The target is a cyclic-phosphate processing receiver domain-containing protein from Thalassospira, possibly a single domain of it. Its site is a mostly helical surface that mixes charged and hydrophobic side chains, and the binder is an antibody Fv. Nothing here is tested at the bench: all structures and effects on binding are model predictions.

Target sequence: MTYSLFIDDERFPVDDKAIIVRSVEAAIAYVRENGAPRHVSFDNDLGPGKREGWEFARWLVEYDLDLRRLPEDFTFSVHSQNCVRGPYIEGTLNRYLCDRQSDFTD

Starting design: VH: QVQLQQPGAELVKPGASVKVSCKASGYTDTEMALYWVKQRPGQGLEWIGRIQPESNQKNYNQKFKGKATLTVDKSSSTAYMQLSSLTSEDSAVYYCAITSDDGPEKKDYWGQGTSVTVSS VL: DIVMTQSQKFMSTSVGDRVSVTCKASQNYLMSSAWYQQKPGQSPKALIYSAFMRFSGVPDRFTGSGSGTDFTLTISNVQSEDLAEYFCQQRFMVPYTFGAGTKLELK

The two are predicted to dock like this:
């Protein structure tokens, strides 16, 4: 199934067909049950005492790491207002996806 | 449960090549990544590369490009690592390993290691 | 390459203690870090992936934590069978480098 994932504890995506998950745990469960998303839009701050969106980004890298489970055209965006963790998620995933693509140059 | 069988030892001459086998048994899922690790005596672990058996996709540590060649024979469920142009620096134990993700937790499986000795 | 530094080569502890093995990465990313145990004469055994997730069959007394550059493996209620060498690994960018190892010894 091809789908987009929107992780946010309160807000709604512009894309009304995106799958909304309200926690890191719910995001992980959805991906395990339904397979890889084509796109993920990240918030970082998911409520007091809750796991944060960067933890889901880390899990997603691990999900892809051994078997390249994410589609080759996988994309992401960050809609977080967190000025530290938002850029951190973006930098991490950009670097990971770039390194992943370089393995196919031979 | 997956088991990985490696030869226990290989004695080879400098300049020669050796092909280390890693035979998998008990496979029930093709979604596994196989990788190789070098360990010299009294030293830590060094990642050599990986191969995905289903797609034949490979990734190498650049240090081992030209030294190690990874292959898989699906019909015999055997992975191979060929080491070429052997020197004393290549004397080590070489492990094959598989990481499997067939549930909420990952599993790892390791061969017992192959001791490669490059004799002068 | 990302260098993984384990600053302590040896650590001494006693049965029932809590011990923490540390590992520092040379680059600051949300890395998929892992931890391995190797007993003398045996193959390595994976303990932790994704900084905090246990591999199947790993006892609850092994916990992982950390992000960015600083990662920790904590062993609570140390048992005699935990005498081993512990290696961290980054699994973010090829090559997936290991730390040099920390040997845990019982007093």
């Amino acid at each position: 199934m091809t789908y987009s994932l929107f992780i946010d504890d309160e807000r709604f995506p512009v894309d009304d067909k995106a799958i909304i998950v309200r926690s890191v745990e719910a995001a992980i469960a959805y991906v395990r049950e339904n397979g890889a998303p084509r796109h993920v839009s990240f918030d970082n701050d998911l409520g007091p005492g809750k796991r944060e969106g960067w933890e889901f980004a880390r899990w997603l890298v691990e999900y892809d790491l051994d078997l390249r489970r994410l589609p080759e055209d996988f994309t992401f965006s960050v809609h977080s207002q967190n000025c530290v963790r938002g850029p951190y998620i973006e930098g991490t995933l950009n670097r990971y996806l770039c390194d992943r693509q370089s393995d196919f140059t031979d | 449960q997956v088991q990985l069988q490696q030869p226990g030892a290989e004695l080879v001459k400098p300049g020669a090549s050796v092909k280390v086998s890693c035979k998998a048994s008990g496979y029930t899922d093709t979604e596994m990544a196989l990788y190789w690790v070098k360990q010299r005596p009294g030293q830590g672990l060094e990642w050599i590369g990986r191969i995905q058996p289903e797609s034949n996709q490979k990734n190498y540590n650049q240090k081992f490009k030209g030294k190690a060649t990874l292959t898989v024979d699906k019909s015999s469920s055997t992975a191979y690592m060929q080491l070429s142009s052997l020197t004393s620096e290549d004397s080590a134990v070489y492990y094959c390993a598989i990481t499997s993700d067939d549930g909420p937790e990952k599993k790892d499986y390791w061969g017992q290691g192959t001791s490669v000795t490059v004799s002068s | 390459d990302i260098v993984m530094t384990q600053s302590q080569k040896f650590m001494s502890t006693s049965v029932g203690d809590r011990v923490s093995v540390t590992c520092k990465a040379s680059q600051n990313y949300l890395m998929s870090s892992a931890w391995y145990q190797q007993k003398p004469g045996q193959s390595p055994k994976a303990l932790i992936y994704s900084a905090f997730m246990r591999f199947s069959g790993v006892p609850d007394r092994f916990t992982g934590s950390g992000s960015g550059t600083d990662f920790t493996l904590t062993i609570s209620n140390v048992q005699s069978e935990d005498l081993a060498e512990y290696f961290c690994q980054q699994r973010f960018m090829v090559p997936y480098t290991f730390g040099a190892g920390t040997k845990l010894e019982l007093k």

Numbering is sequential along each chain. Binder residues always carry VH or VL, and unlabelled residues belong to the target. At the start, the Fv covers E62, L65, D66 and L67, reaching R69 with VH and T92, R95 and Y96 with VL.

Round 1 tries VL S32K + VL R91M. The CDR-L1 serine hydrogen-bonds to E62, while the CDR-L3 arginine forms salt bridges with E62 and D66 and lies against L65. The variant is expected to be a much weaker binder. No reliable pose emerges. Lost charge pairing or crowding by the lysine could be responsible, but this round cannot separate them.

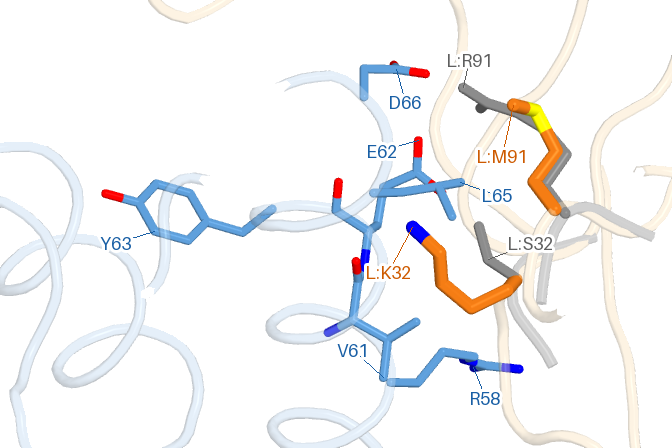
VL S32K + VL R91M on the earlier pose near E62, L65 and D66, with old side chains in gray, new ones in orange and target residues in blue. In every panel, a dashed line is a polar contact in that particular model; a bond that most other predictions lack is treated as absent in the text.

Round 2 makes VH N56L, at a CDR-H2 position with no lasting target contact. The change is predicted to be harmless, with no real gain. The leucine also stays clear of the target, which probably explains the tolerance. The starting sequence remains the working design.

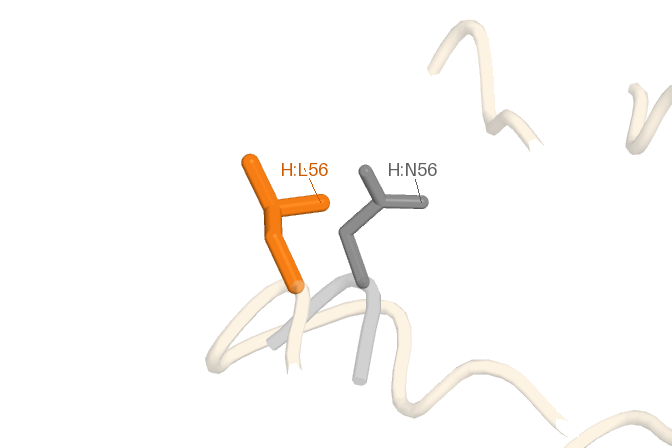
VH N56L, with no target residue near enough to draw.

Round 3 takes VL R91M alone, replacing the arginine paired with E62 and D66. It ranks far worse. Again the model cannot settle on a pose, so this change suffices for a loss like that of round 1. Methionine is long but neutral, suggesting that this acidic patch needs the positive charge.

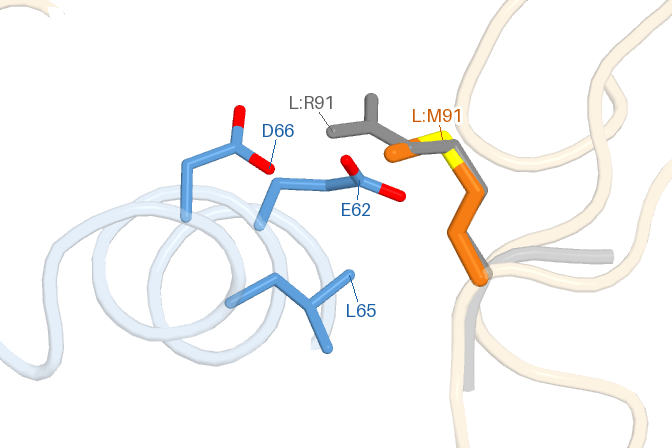
VL R91M beside E62, L65 and D66.

In round 4, VL Y49G removes a framework tyrosine that rests against E62. This is expected to reduce affinity sharply. The complex has no dependable pose; glycine may leave a cavity beside E62 or loosen the support for CDR-L2.

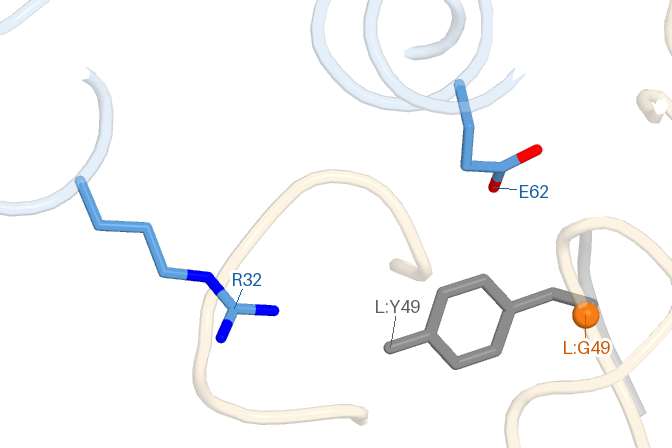
VL Y49G on the earlier pose, with R32 and E62.

Round 5 combines VL Y49F + VL Y96M, altering the tyrosine against E62 and a CDR-L3 tyrosine against L65. The pair ranks worse and is set aside. Methionine still meets L65, but phenylalanine only grazes E62. The hydroxyl of VL Y49 may matter along with its ring, though the loss could equally come from VL Y96M.

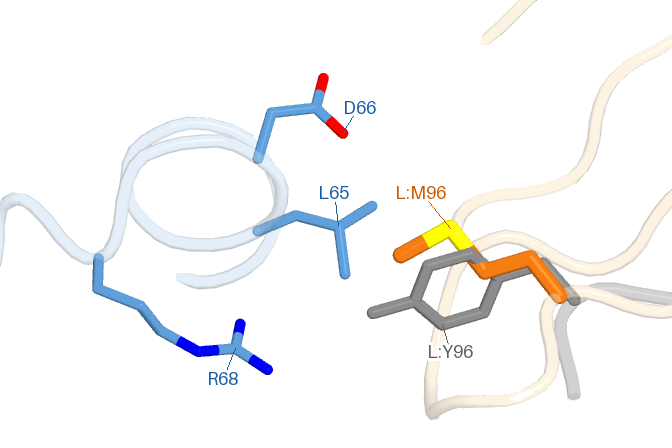
VL Y96M near L65, D66 and R68.

Round 6 tests VH R50F. This CDR-H2 arginine lies against D66 and hydrogen-bonds to its backbone, but also sits near the like charge of R68. The change is predicted to be harmful. Phenylalanine packs against R68 and gives up D66, and VH K106 loses its packing on E62. The hydrogen bond is apparently worth more than relief from repulsion.

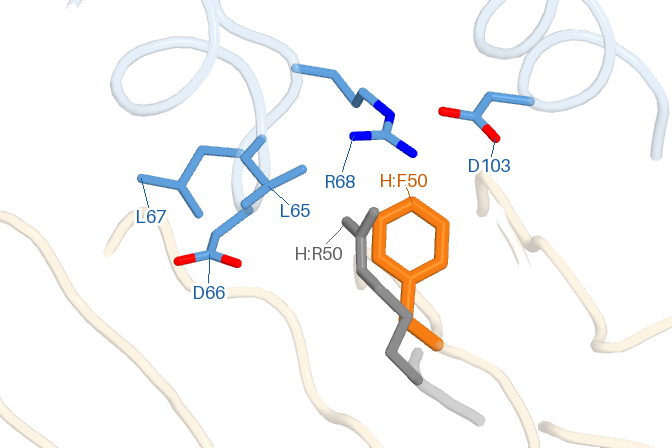
VH R50F among D66, L67, R68 and D103.

Round 7 introduces VL M53I in CDR-L2, where the methionine makes no persistent contact. It is expected to enhance affinity and becomes the working design. Isoleucine does not engage the target either, but hydrogen bonds appear from VH K106 to the E62 backbone and from VL Q27 and the VL N28 backbone to R95. Any benefit seems indirect, perhaps from a steadier loop.

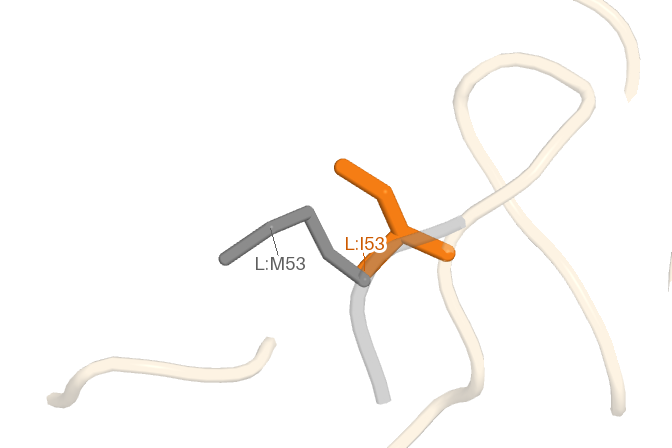
VL M53I, with no target residue in drawing range.

Round 8 brings VL Y29I + VL F52D + VL V94L. The CDR-L1 tyrosine now lies across Y88, T92 and R95, the CDR-L2 phenylalanine leans on R58, and the CDR-L3 valine's backbone hydrogen-bonds to D99. A much weaker binder is expected. No convincing pose remains. Losing the broad tyrosine surface is a plausible cause, but it is not tested alone.

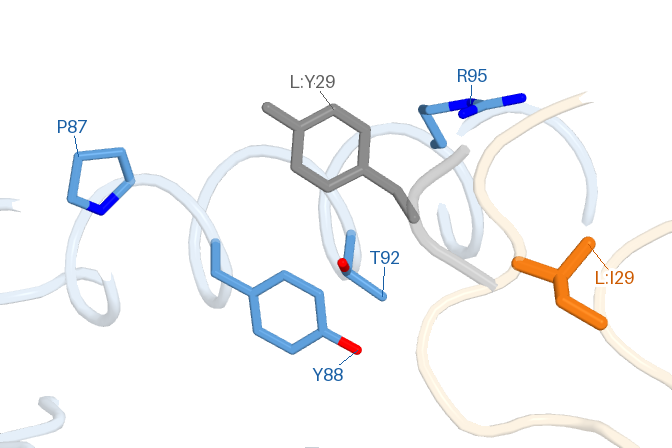
VL Y29I on the earlier pose, near Y88, T92 and R95.

Round 9 is VL M93Y, at a CDR-L3 methionine touching D99. It ranks worse and is not kept. The tyrosine retains D99 and hydrogen-bonds to R95, but VL Q27 loses its bond to R95, and VL Y29 stops packing against Y88 and T92. The new ring seems to gain contacts at the expense of CDR-L1.

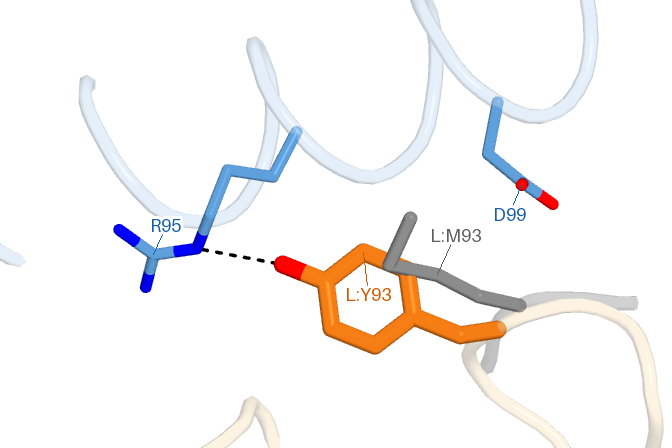
VL M93Y beside R95 and D99.

Round 10 isolates VL F52D, replacing the ring against R58. Predicted affinity is about unchanged, and the working design stays. Aspartate forms a salt bridge with R58, possibly offset by lost hydrogen bonds elsewhere to R58, E62 and R68. This change alone therefore does not explain round 8.

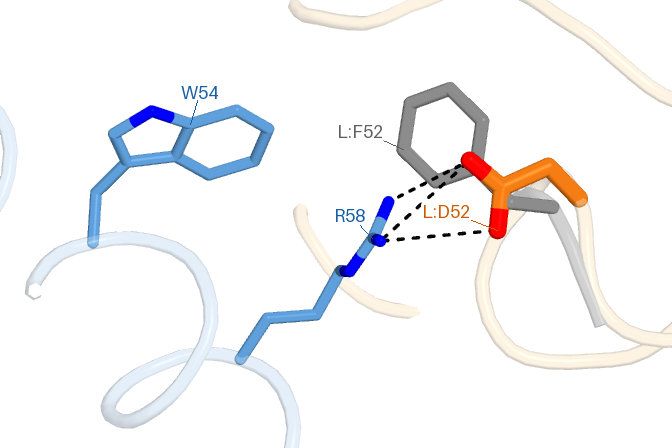
VL F52D with W54 and R58.

Round 11 pairs VH T30N + VH P104Y. The CDR-H1 threonine has no regular contact, and the CDR-H3 proline just brushes R32. The result is expected to be a stronger binder, and both changes enter the working design. Asparagine stays off the target, while tyrosine packs against R32. An aromatic face suits arginine, making this the likelier source of the gain, though neither change is isolated.

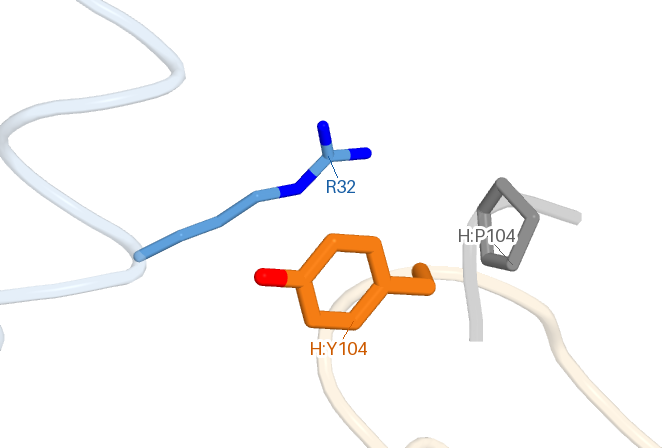
VH P104Y beside R32.

Round 12 applies VH D101W + VL F92Y + VL V94L. The CDR-H3 aspartate pairs with R69 but lies near the negative D66. In CDR-L3, the phenylalanine rests on T92, R95 and Y96, and the valine's backbone bonds to D99. Together the changes are predicted to be helpful, and all are carried forward.

The pose shifts. Tryptophan packs against W59, E62 and Y63 and hydrogen-bonds to D66, with its backbone bonding to R32. VL Y92 lies against L65 and Y96 and hydrogen-bonds to D99, while the VL L94 backbone reaches Q101. VH Y104 leaves R32, which now pairs with VH D29 and VH E31. Trading repulsion for aromatic packing is a reasonable explanation, but no single change can take the credit.

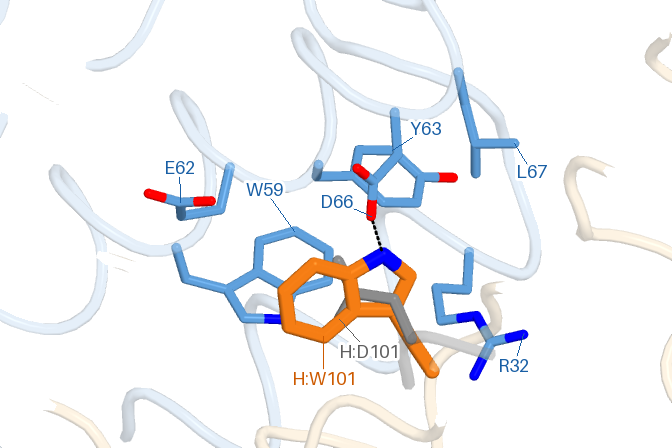
VH D101W among R32, W59, E62, Y63 and D66, with the old binder laid onto the new pose.

Round 13 tries VH Y104H + VH K106N + VL F52Q. In the shifted pose, the CDR-H3 tyrosine sits among I28, R51, E55 and W59, the nearby lysine pairs with D66, and the phenylalanine still leans on R58. The set ranks far worse and is dropped. None of the replacements holds a contact, and VH salt bridges to R32 and R69 also disappear. Since VL F52 tolerated aspartate in the earlier pose, the CDR-H3 changes are the likelier cause.

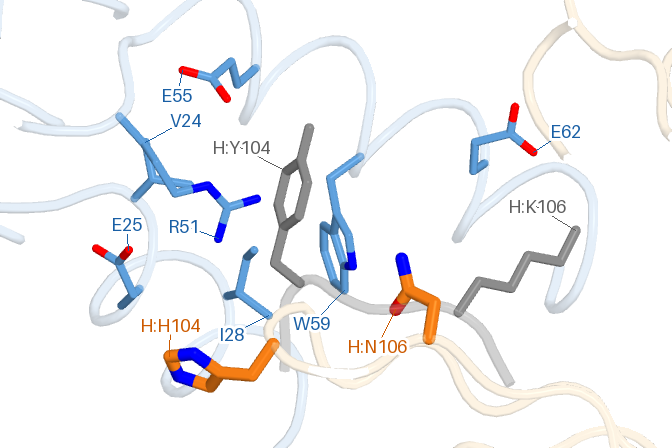
VH Y104H + VH K106N near I28, R51, E55, W59 and E62.

Round 14 makes VH Q52L + VH Q57R + VL M93K. In CDR-H2, VH Q52 hydrogen-bonds to R69 and the L67 backbone, while VH Q57 skims L67, R68 and T105. The methionine is only lightly in touch with D99 and Q101. The variant ranks about level and is not adopted. Leucine packs against L67 and R68, arginine against R68, and lysine against D99 and D103. Added packing may simply balance the lost hydrogen bonds.

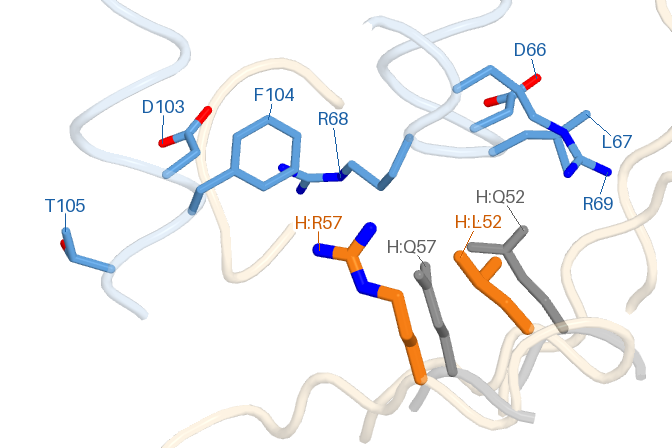
VH Q52L + VH Q57R near L67, R68, R69 and T105.

Round 15 tests VH G103I, at a CDR-H3 glycine whose backbone hydrogen-bonds to W59. It is expected to reduce affinity and is discarded. Isoleucine reaches A29, but the backbone bond goes and VH Y104 loses E55 and W59. The branched side chain probably disturbs the loop shape that seats the tyrosine.

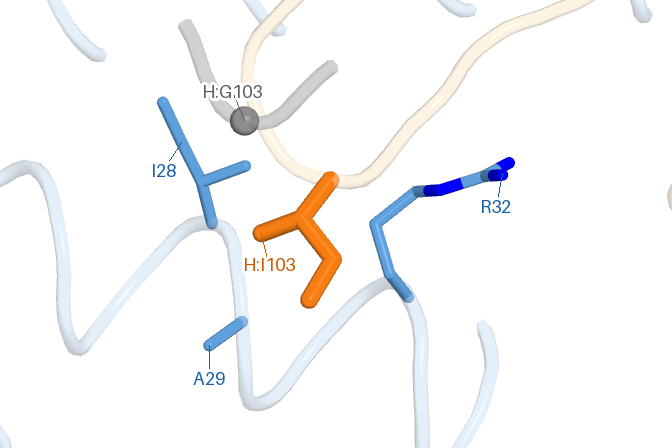
VH G103I near I28, A29 and R32.

The best design is that of round 12, carrying VH T30N + VH D101W + VH P104Y + VL M53I + VL F92Y + VL V94L. It is expected to be a much stronger binder than the start, and its interface is modelled with confidence.

Final design: VH: QVQLQQPGAELVKPGASVKVSCKASGYTDNEMALYWVKQRPGQGLEWIGRIQPESNQKNYNQKFKGKATLTVDKSSSTAYMQLSSLTSEDSAVYYCAITSWDGYEKKDYWGQGTSVTVSS VL: DIVMTQSQKFMSTSVGDRVSVTCKASQNYLMSSAWYQQKPGQSPKALIYSAFIRFSGVPDRFTGSGSGTDFTLTISNVQSEDLAEYFCQQRYMLPYTFGAGTKLELK

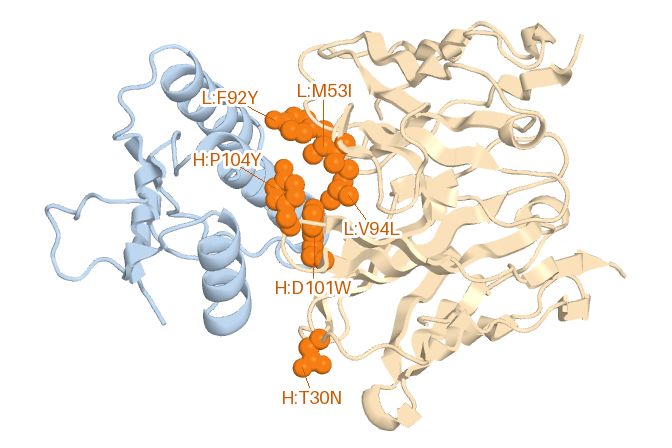
The final complex, with the target in pale blue, the binder in pale orange and side chains that differ from the start as orange spheres.

The predictions favor positive and hydrogen-bonding side chains around E62 and D66: most clearly VL R91, then VH R50, and probably VH K106. They favor tyrosine at VL 49 beside E62, with acidic VH D29, VH E31 and VH E54 facing R32 and R69. On evidence from combined changes, they also favor large aromatics at VH 101 and VH 104 around W59, and tyrosines at VL 29 against R95 and VL 92 between L65 and D99. Away from the contacts, isoleucine is preferred to methionine at VL 53, while VH 56 accepts leucine. They argue against neutralizing the arginines facing D66, stripping the side chain from VL 49, adding a ring at VL 93, or putting a branched residue in place of VH G103.